Editing a nanobody against Mycoplasma ribosomal protein uS10

The target is small ribosomal subunit protein uS10 from Mycoplasma: MAKVTIKVKAFEASLVDAAALKIVETAKAAGAKVSGPVPLPTKREVFTVLKSVHVNKKSREQFEIRTNKRLIKLAEVSAELMDKLQRLNLPSGVKVEVINK

The starting nanobody, numbered sequentially rather than by an antibody scheme: EVQLQASGGGFVQPGGSLRLSCAASGATSNFTIAGWFRQAPGKEREFVSAISVRDGDRHYYADSVKGRFTISRDNSKNTVYLQMNSLRAEDTATYYCAWLKVDPSGDAHLYWGQGTQVTVSS

Modelled complex:
Amino acid sequence: MAKVTIKVKAFEASLVDAAALKIVETAKAAGAKVSGPVPLPTKREVFTVLKSVHVNKKSREQFEIRTNKRLIKLAEVSAELMDKLQRLNLPSGVKVEVINK
Amino acid sequence: EVQLQASGGGFVQPGGSLRLSCAASGATSNFTIAGWFRQAPGKEREFVSAISVRDGDRHYYADSVKGRFTISRDNSKNTVYLQMNSLRAEDTATYYCAWLKVDPSGDAHLYWGQGTQVTVSS
């Protein structure tokens, strides 16, 4: 039985929490041991874009992107559970990284 | 010793509305997420909605219920609600609430309410 670390990332916290709940439900139903979800630091990226190429150089907009992250550790993961996790129907906009060790 | 009491199911005609409730009692500290799942006969249990119970009113809906269902919570009552509007025959299922607790050691505990039947038929 394998140990698996799952990182769940999304730009909205509600998406990452919904995905985390689905992952925990699936793993528990398959009999795996589950640790987390544990929040990881939110990544904040700020971008500045000039709105005009004309003489008004003070016309700027700033955009902020926040990446919410959760860490889930699974133990006693069967091959069946691994396959199910990879095919899990997660919310649109959720990125899932599966790290085998 | 966490107990979840779910209620509010019933029989309703298409286009109707129902409100489900799920109250948590017992050792209710450290809950992070509450949500609803449903299971129709002959189908696997599917996710319906989730809400953060720790950090504001962050919520999410499965695509099949967006715009029709609203999840909410009342922290003073440790209760989560699912308002179901514009109900359709395909919403017929047993609805289960789930509360996720992560204890200080990091272990995840998923608690389930008893199922409550929702039947949508003319």

All structures and binding outcomes here are computed predictions, not laboratory measurements.

The first candidate is Arg54Lys + Gly106Pro. Arg54 in CDR2 grazes target Pro39, while Gly106 in CDR3 makes backbone hydrogen bonds to target Ser35 and Gly36. The pair is predicted to improve binding and becomes the parent, the design that further edits build on. Lys54 has no lasting contact, and Pro106 keeps the backbone bonds. The pose shifts, trading some packing for a hydrogen bond from binder Thr32 to target Asp17 and a salt bridge from binder Glu44 to target Lys84. Proline may stiffen the loop, but neither edit can take sole credit.

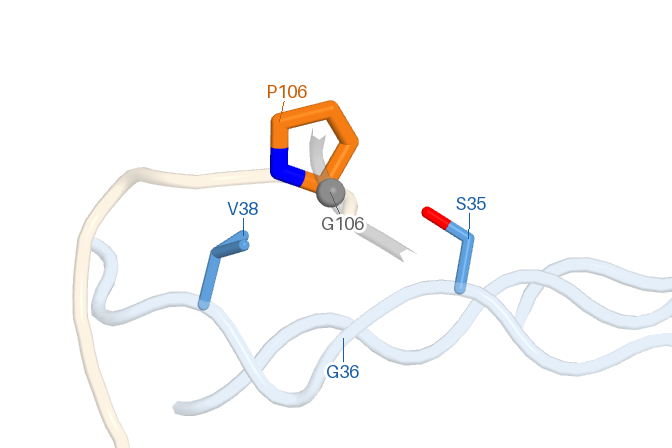
Gly106Pro beside target Ser35, Gly36 and Val38, with the old side chain gray, the new one orange and target residues blue. Only one of the repeated predictions is pictured each time, with dashes for its possible hydrogen bonds; some don't hold up in repeat predictions, and the text doesn't count them.

Ala98Gly + Ser105Gln changes CDR3 residues that only brush target Leu21 and Val38, respectively. This is a poorer predicted binder than the parent, which stays. Gly98 loses its contact, Gln105 adds none, and binder His109 stops resting against target Gly36 and Pro37. Glycine may loosen the base of the loop, though the edits are not separated.

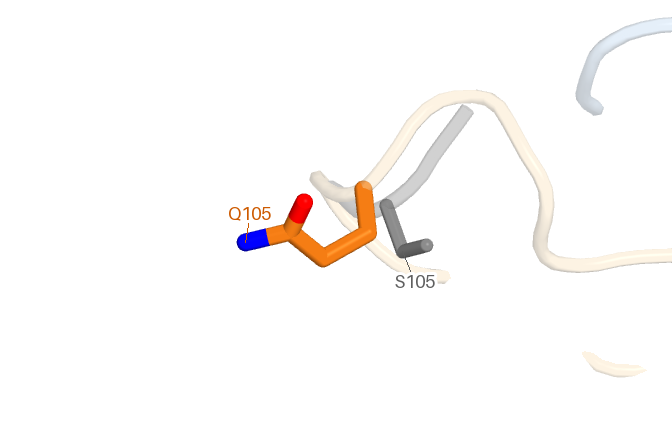
Close-up of Ser105Gln, with no target residue near enough to draw.

Leu100Ile + Lys101Arg also falls in CDR3. Leu100 nestles against target Ala20, Leu21 and Pro37, and Lys101 skims Pro37. Predicted binding is greatly impaired, so the pair is dropped. The nanobody can no longer be placed reliably. Isoleucine branches closer to the backbone and may fit that nonpolar patch badly, but arginine could also be responsible.

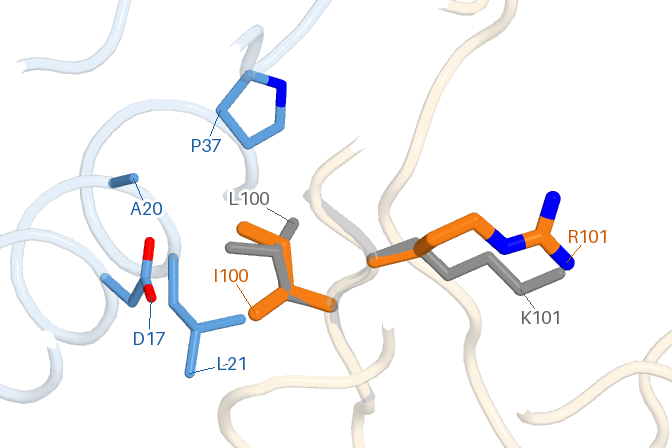
Leu100Ile + Lys101Arg with target Asp17, Ala20, Leu21 and Pro37.

Next is Pro106Gly + Ala108Ser in CDR3. Pro106 holds the backbone bonds to target Ser35 and Gly36, and Ala108 lightly meets target Lys28 and Val34. The result is a poorer predicted binder and is not kept. Gly106 retains the bonds, and Ser108 adds others to target Lys28, Val34 and Gly36. However, the pose shifts, the links to target Asp17 and Lys84 gained earlier disappear, and binder Arg58 approaches the like-charged target Arg70. Those costs may outweigh the new bonds.

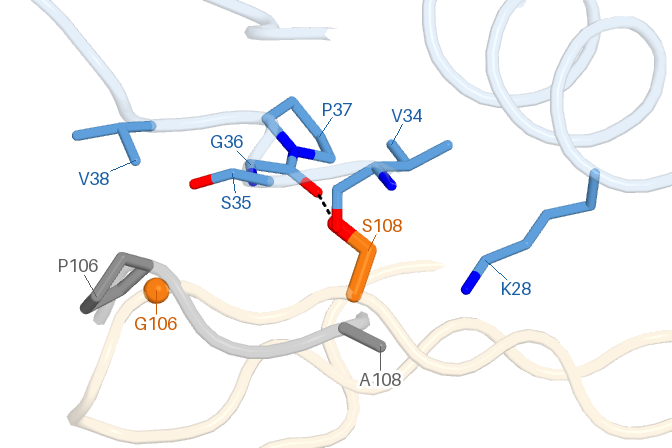
Pro106Gly + Ala108Ser with target Lys28 and Val34 through Val38.

In Asp103Met + Leu110Arg, both in CDR3, the original aspartate skims target Pro37 to Pro39, and the leucine lies against Val24, Glu25 and Lys28 on the target helix. These edits are predicted to impair binding severely and are discarded. Met103 stays peripheral. Arg110 forms a salt bridge with target Glu25, but it sits near the positive Lys28, and binder Arg45 loses its own bridge to Glu25. The new charge seems to displace an existing pairing while adding repulsion.

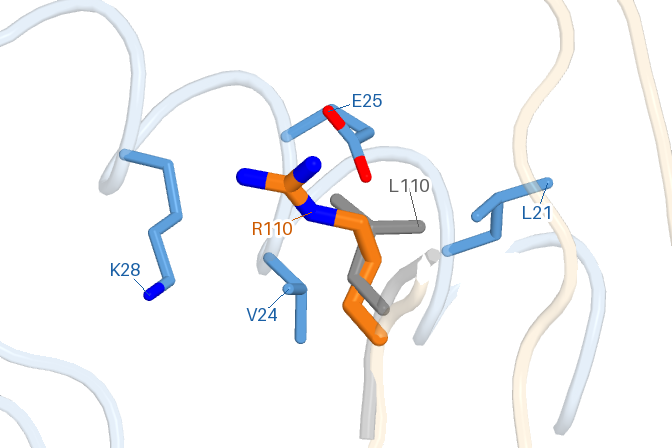
Leu110Arg with target Leu21, Val24, Glu25 and Lys28.

Thr32Lys + Ile33Lys moves to CDR1, where Thr32 hydrogen-bonds to target Asp17 and Ile33 leans on Asp17 and Ala18. The candidate is a far poorer predicted binder, and the parent stands. No dependable pose emerges. Lysines might seem suited to an aspartate, but long, charged side chains probably fit poorly this close to the helix.

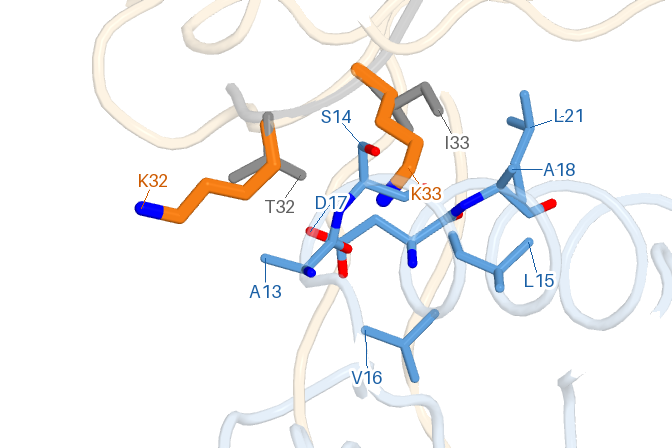
Thr32Lys + Ile33Lys laid onto the parent's pose, near target Ser14, Asp17, Ala18 and Leu21.

Thr32Arg + Leu110Asp replaces the threonine bonded to target Asp17 and the leucine covering target Val24, Glu25 and Lys28. Predicted binding suffers badly, and neither edit is kept. With the placement uncertain, any explanation is tentative: arginine may be too bulky, while aspartate would remove nonpolar contact and put a negative charge near target Glu25.

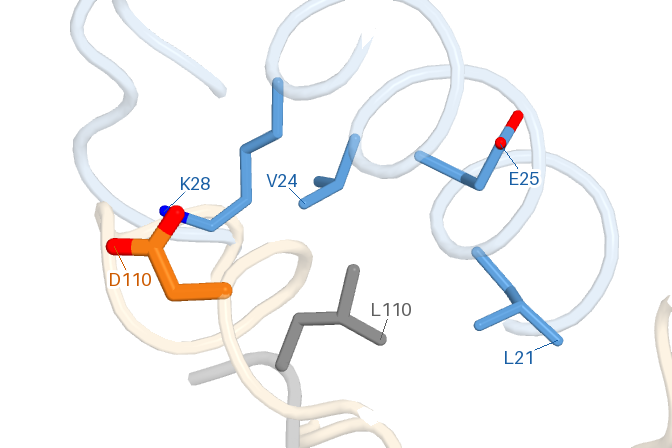
Leu110Asp laid onto the parent's pose, with target Leu21, Val24, Glu25 and Lys28.

Ser52Gly + Lys101Ser alters a CDR2 serine that grazes target Ser14 and the CDR3 lysine that grazes target Pro37. It is a much poorer predicted binder and is set aside. Gly52 brushes target Asp17, and Ser101 has no stable contact. Binder His109 loses its packing against target Gly36 and Pro37, and the bridge to target Lys84 goes too. One or both original residues may help shape the loops.

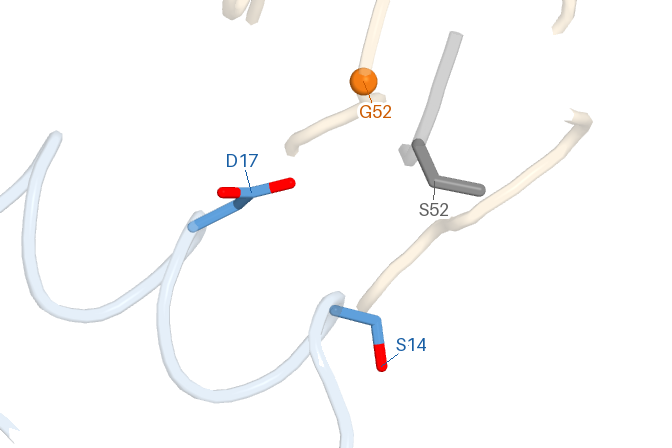
Ser52Gly with target Ser14 and Asp17.

Ala108Gly removes a CDR3 methyl group from a residue in faint contact with target Lys28 and Val34. Predicted binding is essentially unchanged, so the parent remains. Gly108 makes no persistent contact, suggesting that the methyl contributes little.

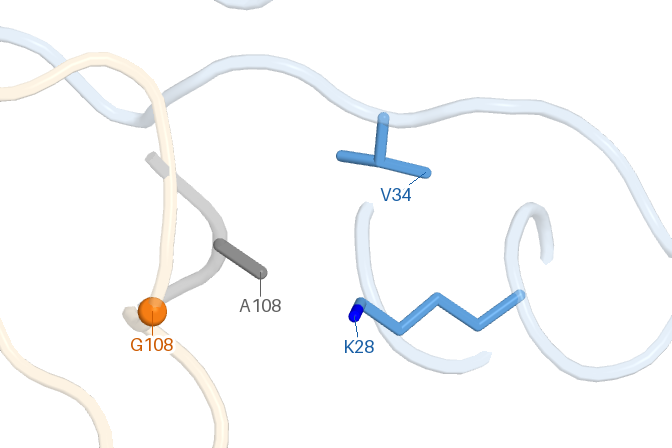
Ala108Gly with target Lys28 and Val34.

Ser105Ala takes the hydroxyl off a CDR3 residue at the edge of target Val38. This is a comparable predicted binder and is not adopted. Ala105 is just as peripheral, although binder Pro104 now meets target Pro39. The hydroxyl appears dispensable.

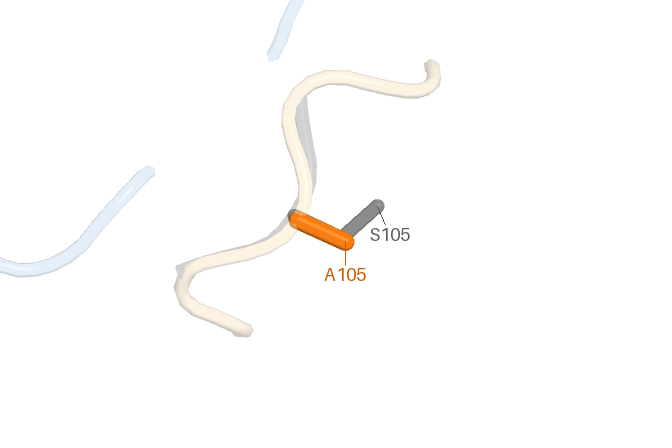
Close-up of Ser105Ala, with no target residue within drawing range.

Leu110Val shortens the side chain lying across target Val24, Glu25 and Lys28. On its own, it is predicted to impair binding sharply, so leucine stays. Val110 touches target Leu21 and Val24 but no longer Glu25 or Lys28, and binder Glu44 comes near the like-charged target Glu80. Being nonpolar is apparently not enough here: leucine's reach and shape seem to matter.

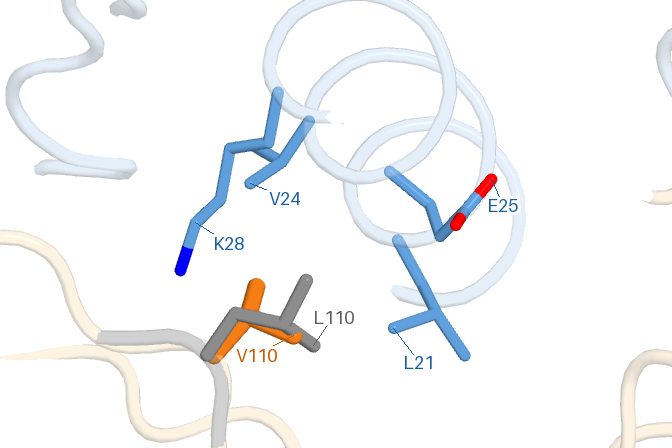
Leu110Val with target Leu21, Val24, Glu25 and Lys28.

Arg58Lys changes a CDR2 residue that forms a salt bridge with target Glu12 and rests on Ser14. The candidate is about level with the parent in predicted binding and does not replace it. Lys58 keeps both interactions, so arginine's particular head group seems unnecessary.

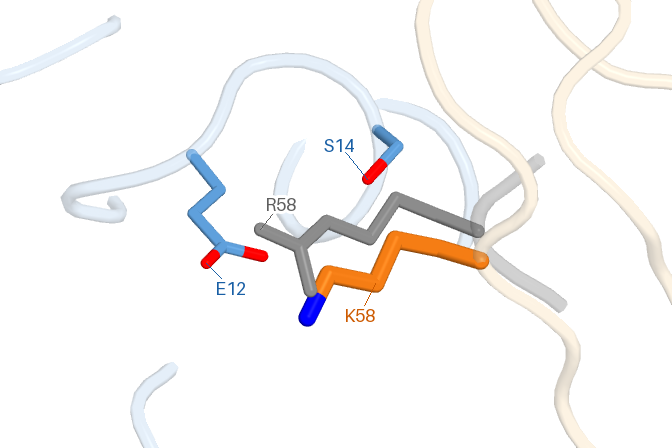
Arg58Lys with target Glu12 and Ser14.

His109Tyr enlarges a CDR3 ring that sits against target Gly36 and Pro37 and hydrogen-bonds to the Pro37 backbone. A far poorer predicted binder results, and histidine is retained. Tyr109 gives up those contacts and lies against target Lys28 instead. It is probably too long for the space and cannot reproduce the ring nitrogen's bonding geometry.

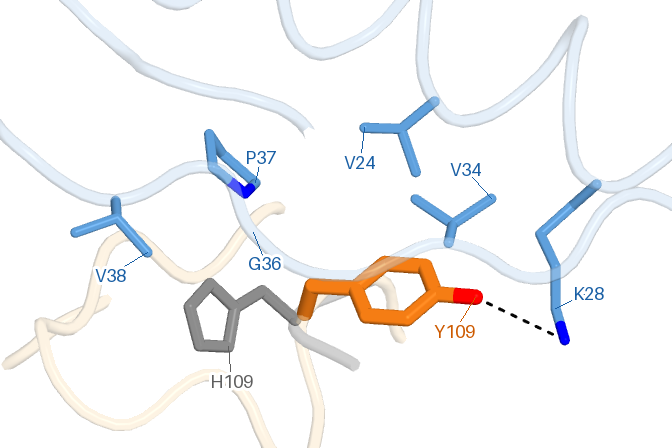
His109Tyr with target Lys28, Val34, Gly36 and Pro37.

Pro106Thr replaces the CDR3 proline whose backbone bonds to target Ser35 and Gly36. This edit is predicted to impair binding heavily and is rejected. Thr106 only brushes Gly36, and the bridge to target Lys84 is lost. Glycine and proline both support the backbone bonds, so the loop may need a conformation that the branched threonine disfavors.

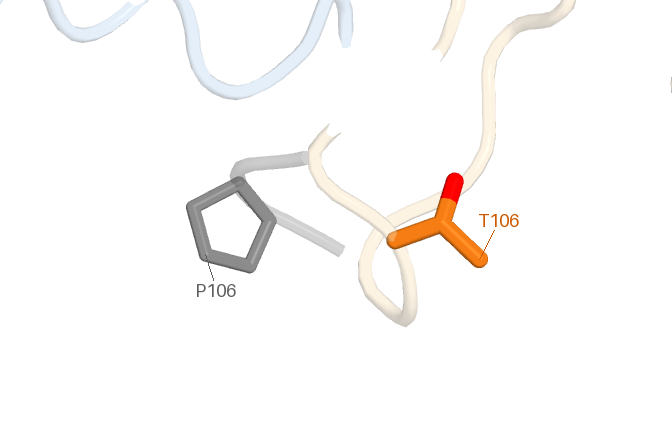
Pro106Thr with the old binder laid onto the new pose and no target residue close enough to draw.

Ile33Phe + Leu110Ile alters the CDR1 contact with target Asp17 and Ala18 and the CDR3 contact with target Val24, Glu25 and Lys28. The candidate is a much poorer predicted binder, leaving the parent in place. Its pose cannot be trusted. Phenylalanine may crowd the helix, and isoleucine shares valine's early branching, but either edit could be the cause.

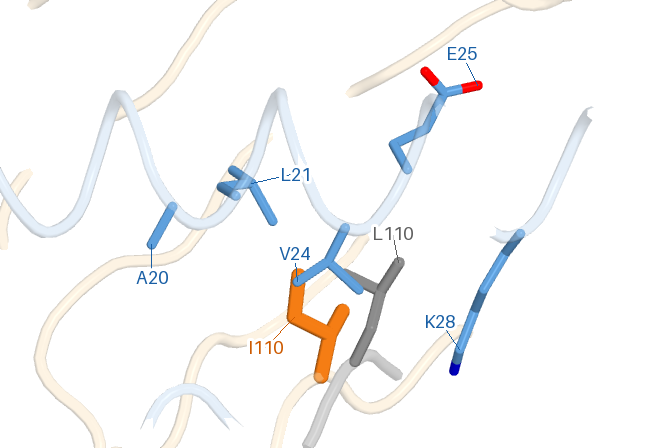
Leu110Ile with target Ala20, Leu21, Val24, Glu25 and Lys28.

Ala108Ser now appears alone, at the CDR3 position lightly touching target Lys28 and Val34. It is predicted to impair binding and is not carried forward. Ser108 again bonds to target Lys28, Val34 and Gly36, while binder Tyr60 loses its hydrogen bonds to target Ser14 and Leu15. Satisfying the serine may pull the nanobody out of place elsewhere. This edit could also explain the earlier decline with Pro106Gly.

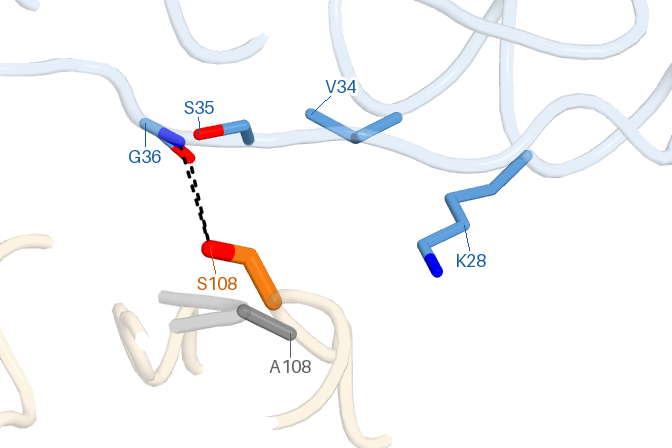
Ala108Ser with target Lys28, Val34, Ser35 and Gly36.

Asp103Tyr puts an aromatic ring where the CDR3 aspartate skims target Pro37 to Pro39. Predicted binding is far worse, so aspartate stays. Tyr103 gains a backbone hydrogen bond to target Pro37, but binder Thr32 loses its bond to target Asp17, and binder Val102 and His109 lose contact with target Arg70 and Gly36, respectively. Aspartate may support a loop shape that larger side chains disturb, which would also fit the methionine candidate.

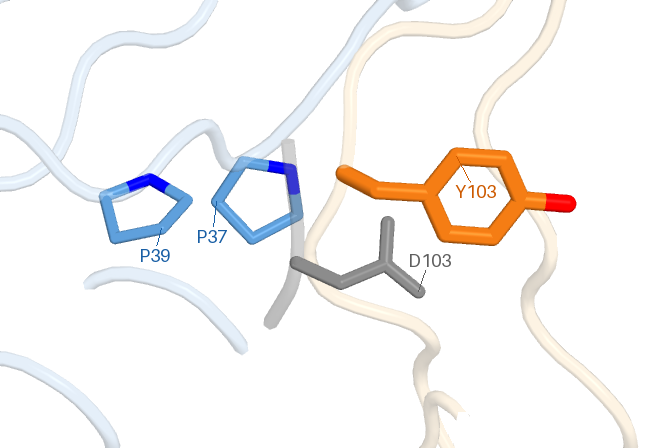
Asp103Tyr with target Pro37 and Pro39.

Arg58Phe replaces the CDR2 arginine that pairs with target Glu12 and touches Ser14. This is a better predicted binder and becomes the parent. Phe58 gives up the salt bridge and spreads over target Ser14, Leu15 and Ala18, while binder Tyr60 loses its hydrogen bonds there and its contact with Leu15. Covering this largely nonpolar end of the helix is probably worth more than the exposed charge pair that arginine or lysine offers.

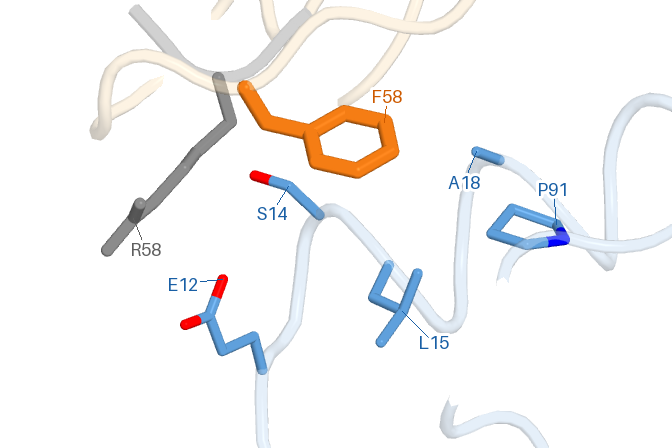
Arg58Phe with target Glu12, Ser14, Leu15, Ala18 and Pro91.

The best design overall carries Arg54Lys + Arg58Phe + Gly106Pro. It is a far better predicted binder than the start, with a moderately confident modelled interface.

Its sequence is: EVQLQASGGGFVQPGGSLRLSCAASGATSNFTIAGWFRQAPGKEREFVSAISVKDGDFHYYADSVKGRFTISRDNSKNTVYLQMNSLRAEDTATYYCAWLKVDPSPDAHLYWGQGTQVTVSS

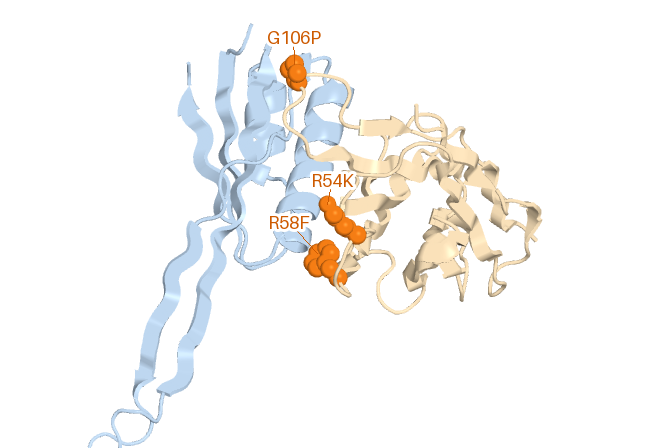
The final complex, with the target pale blue, the binder pale orange and side chains that differ from the start as orange spheres.

The predictions favor a binder that covers the target helix from Ser14 to Lys28 with well-fitted nonpolar side chains. That means an aromatic Phe58 over target Leu15 and Ala18, and leucine at binder position 110 across target Val24, Glu25 and Lys28. Binder Ile33 and Leu100 flank target Leu21 and look worth keeping, although both were changed only in pairs. Framework Phe37, Phe47, Tyr60 and Trp112 add packing but were never varied.

The favored polar contacts are compact Thr32 at target Asp17, Arg45 at target Glu25 and Glu44 at target Lys84. Along target Ser35 to Pro37, the predictions favor proline at binder position 106 for the backbone pairing and histidine at 109. Positions 105 and 108 tolerate alanine and glycine, respectively. They disfavor long positive side chains at 32 and 33, charged or beta-branched ones at 110, bulk at 103 and 109, threonine at 106 and serine at 108. A new hydrogen bond or salt bridge is a poor guide here if it costs contacts elsewhere.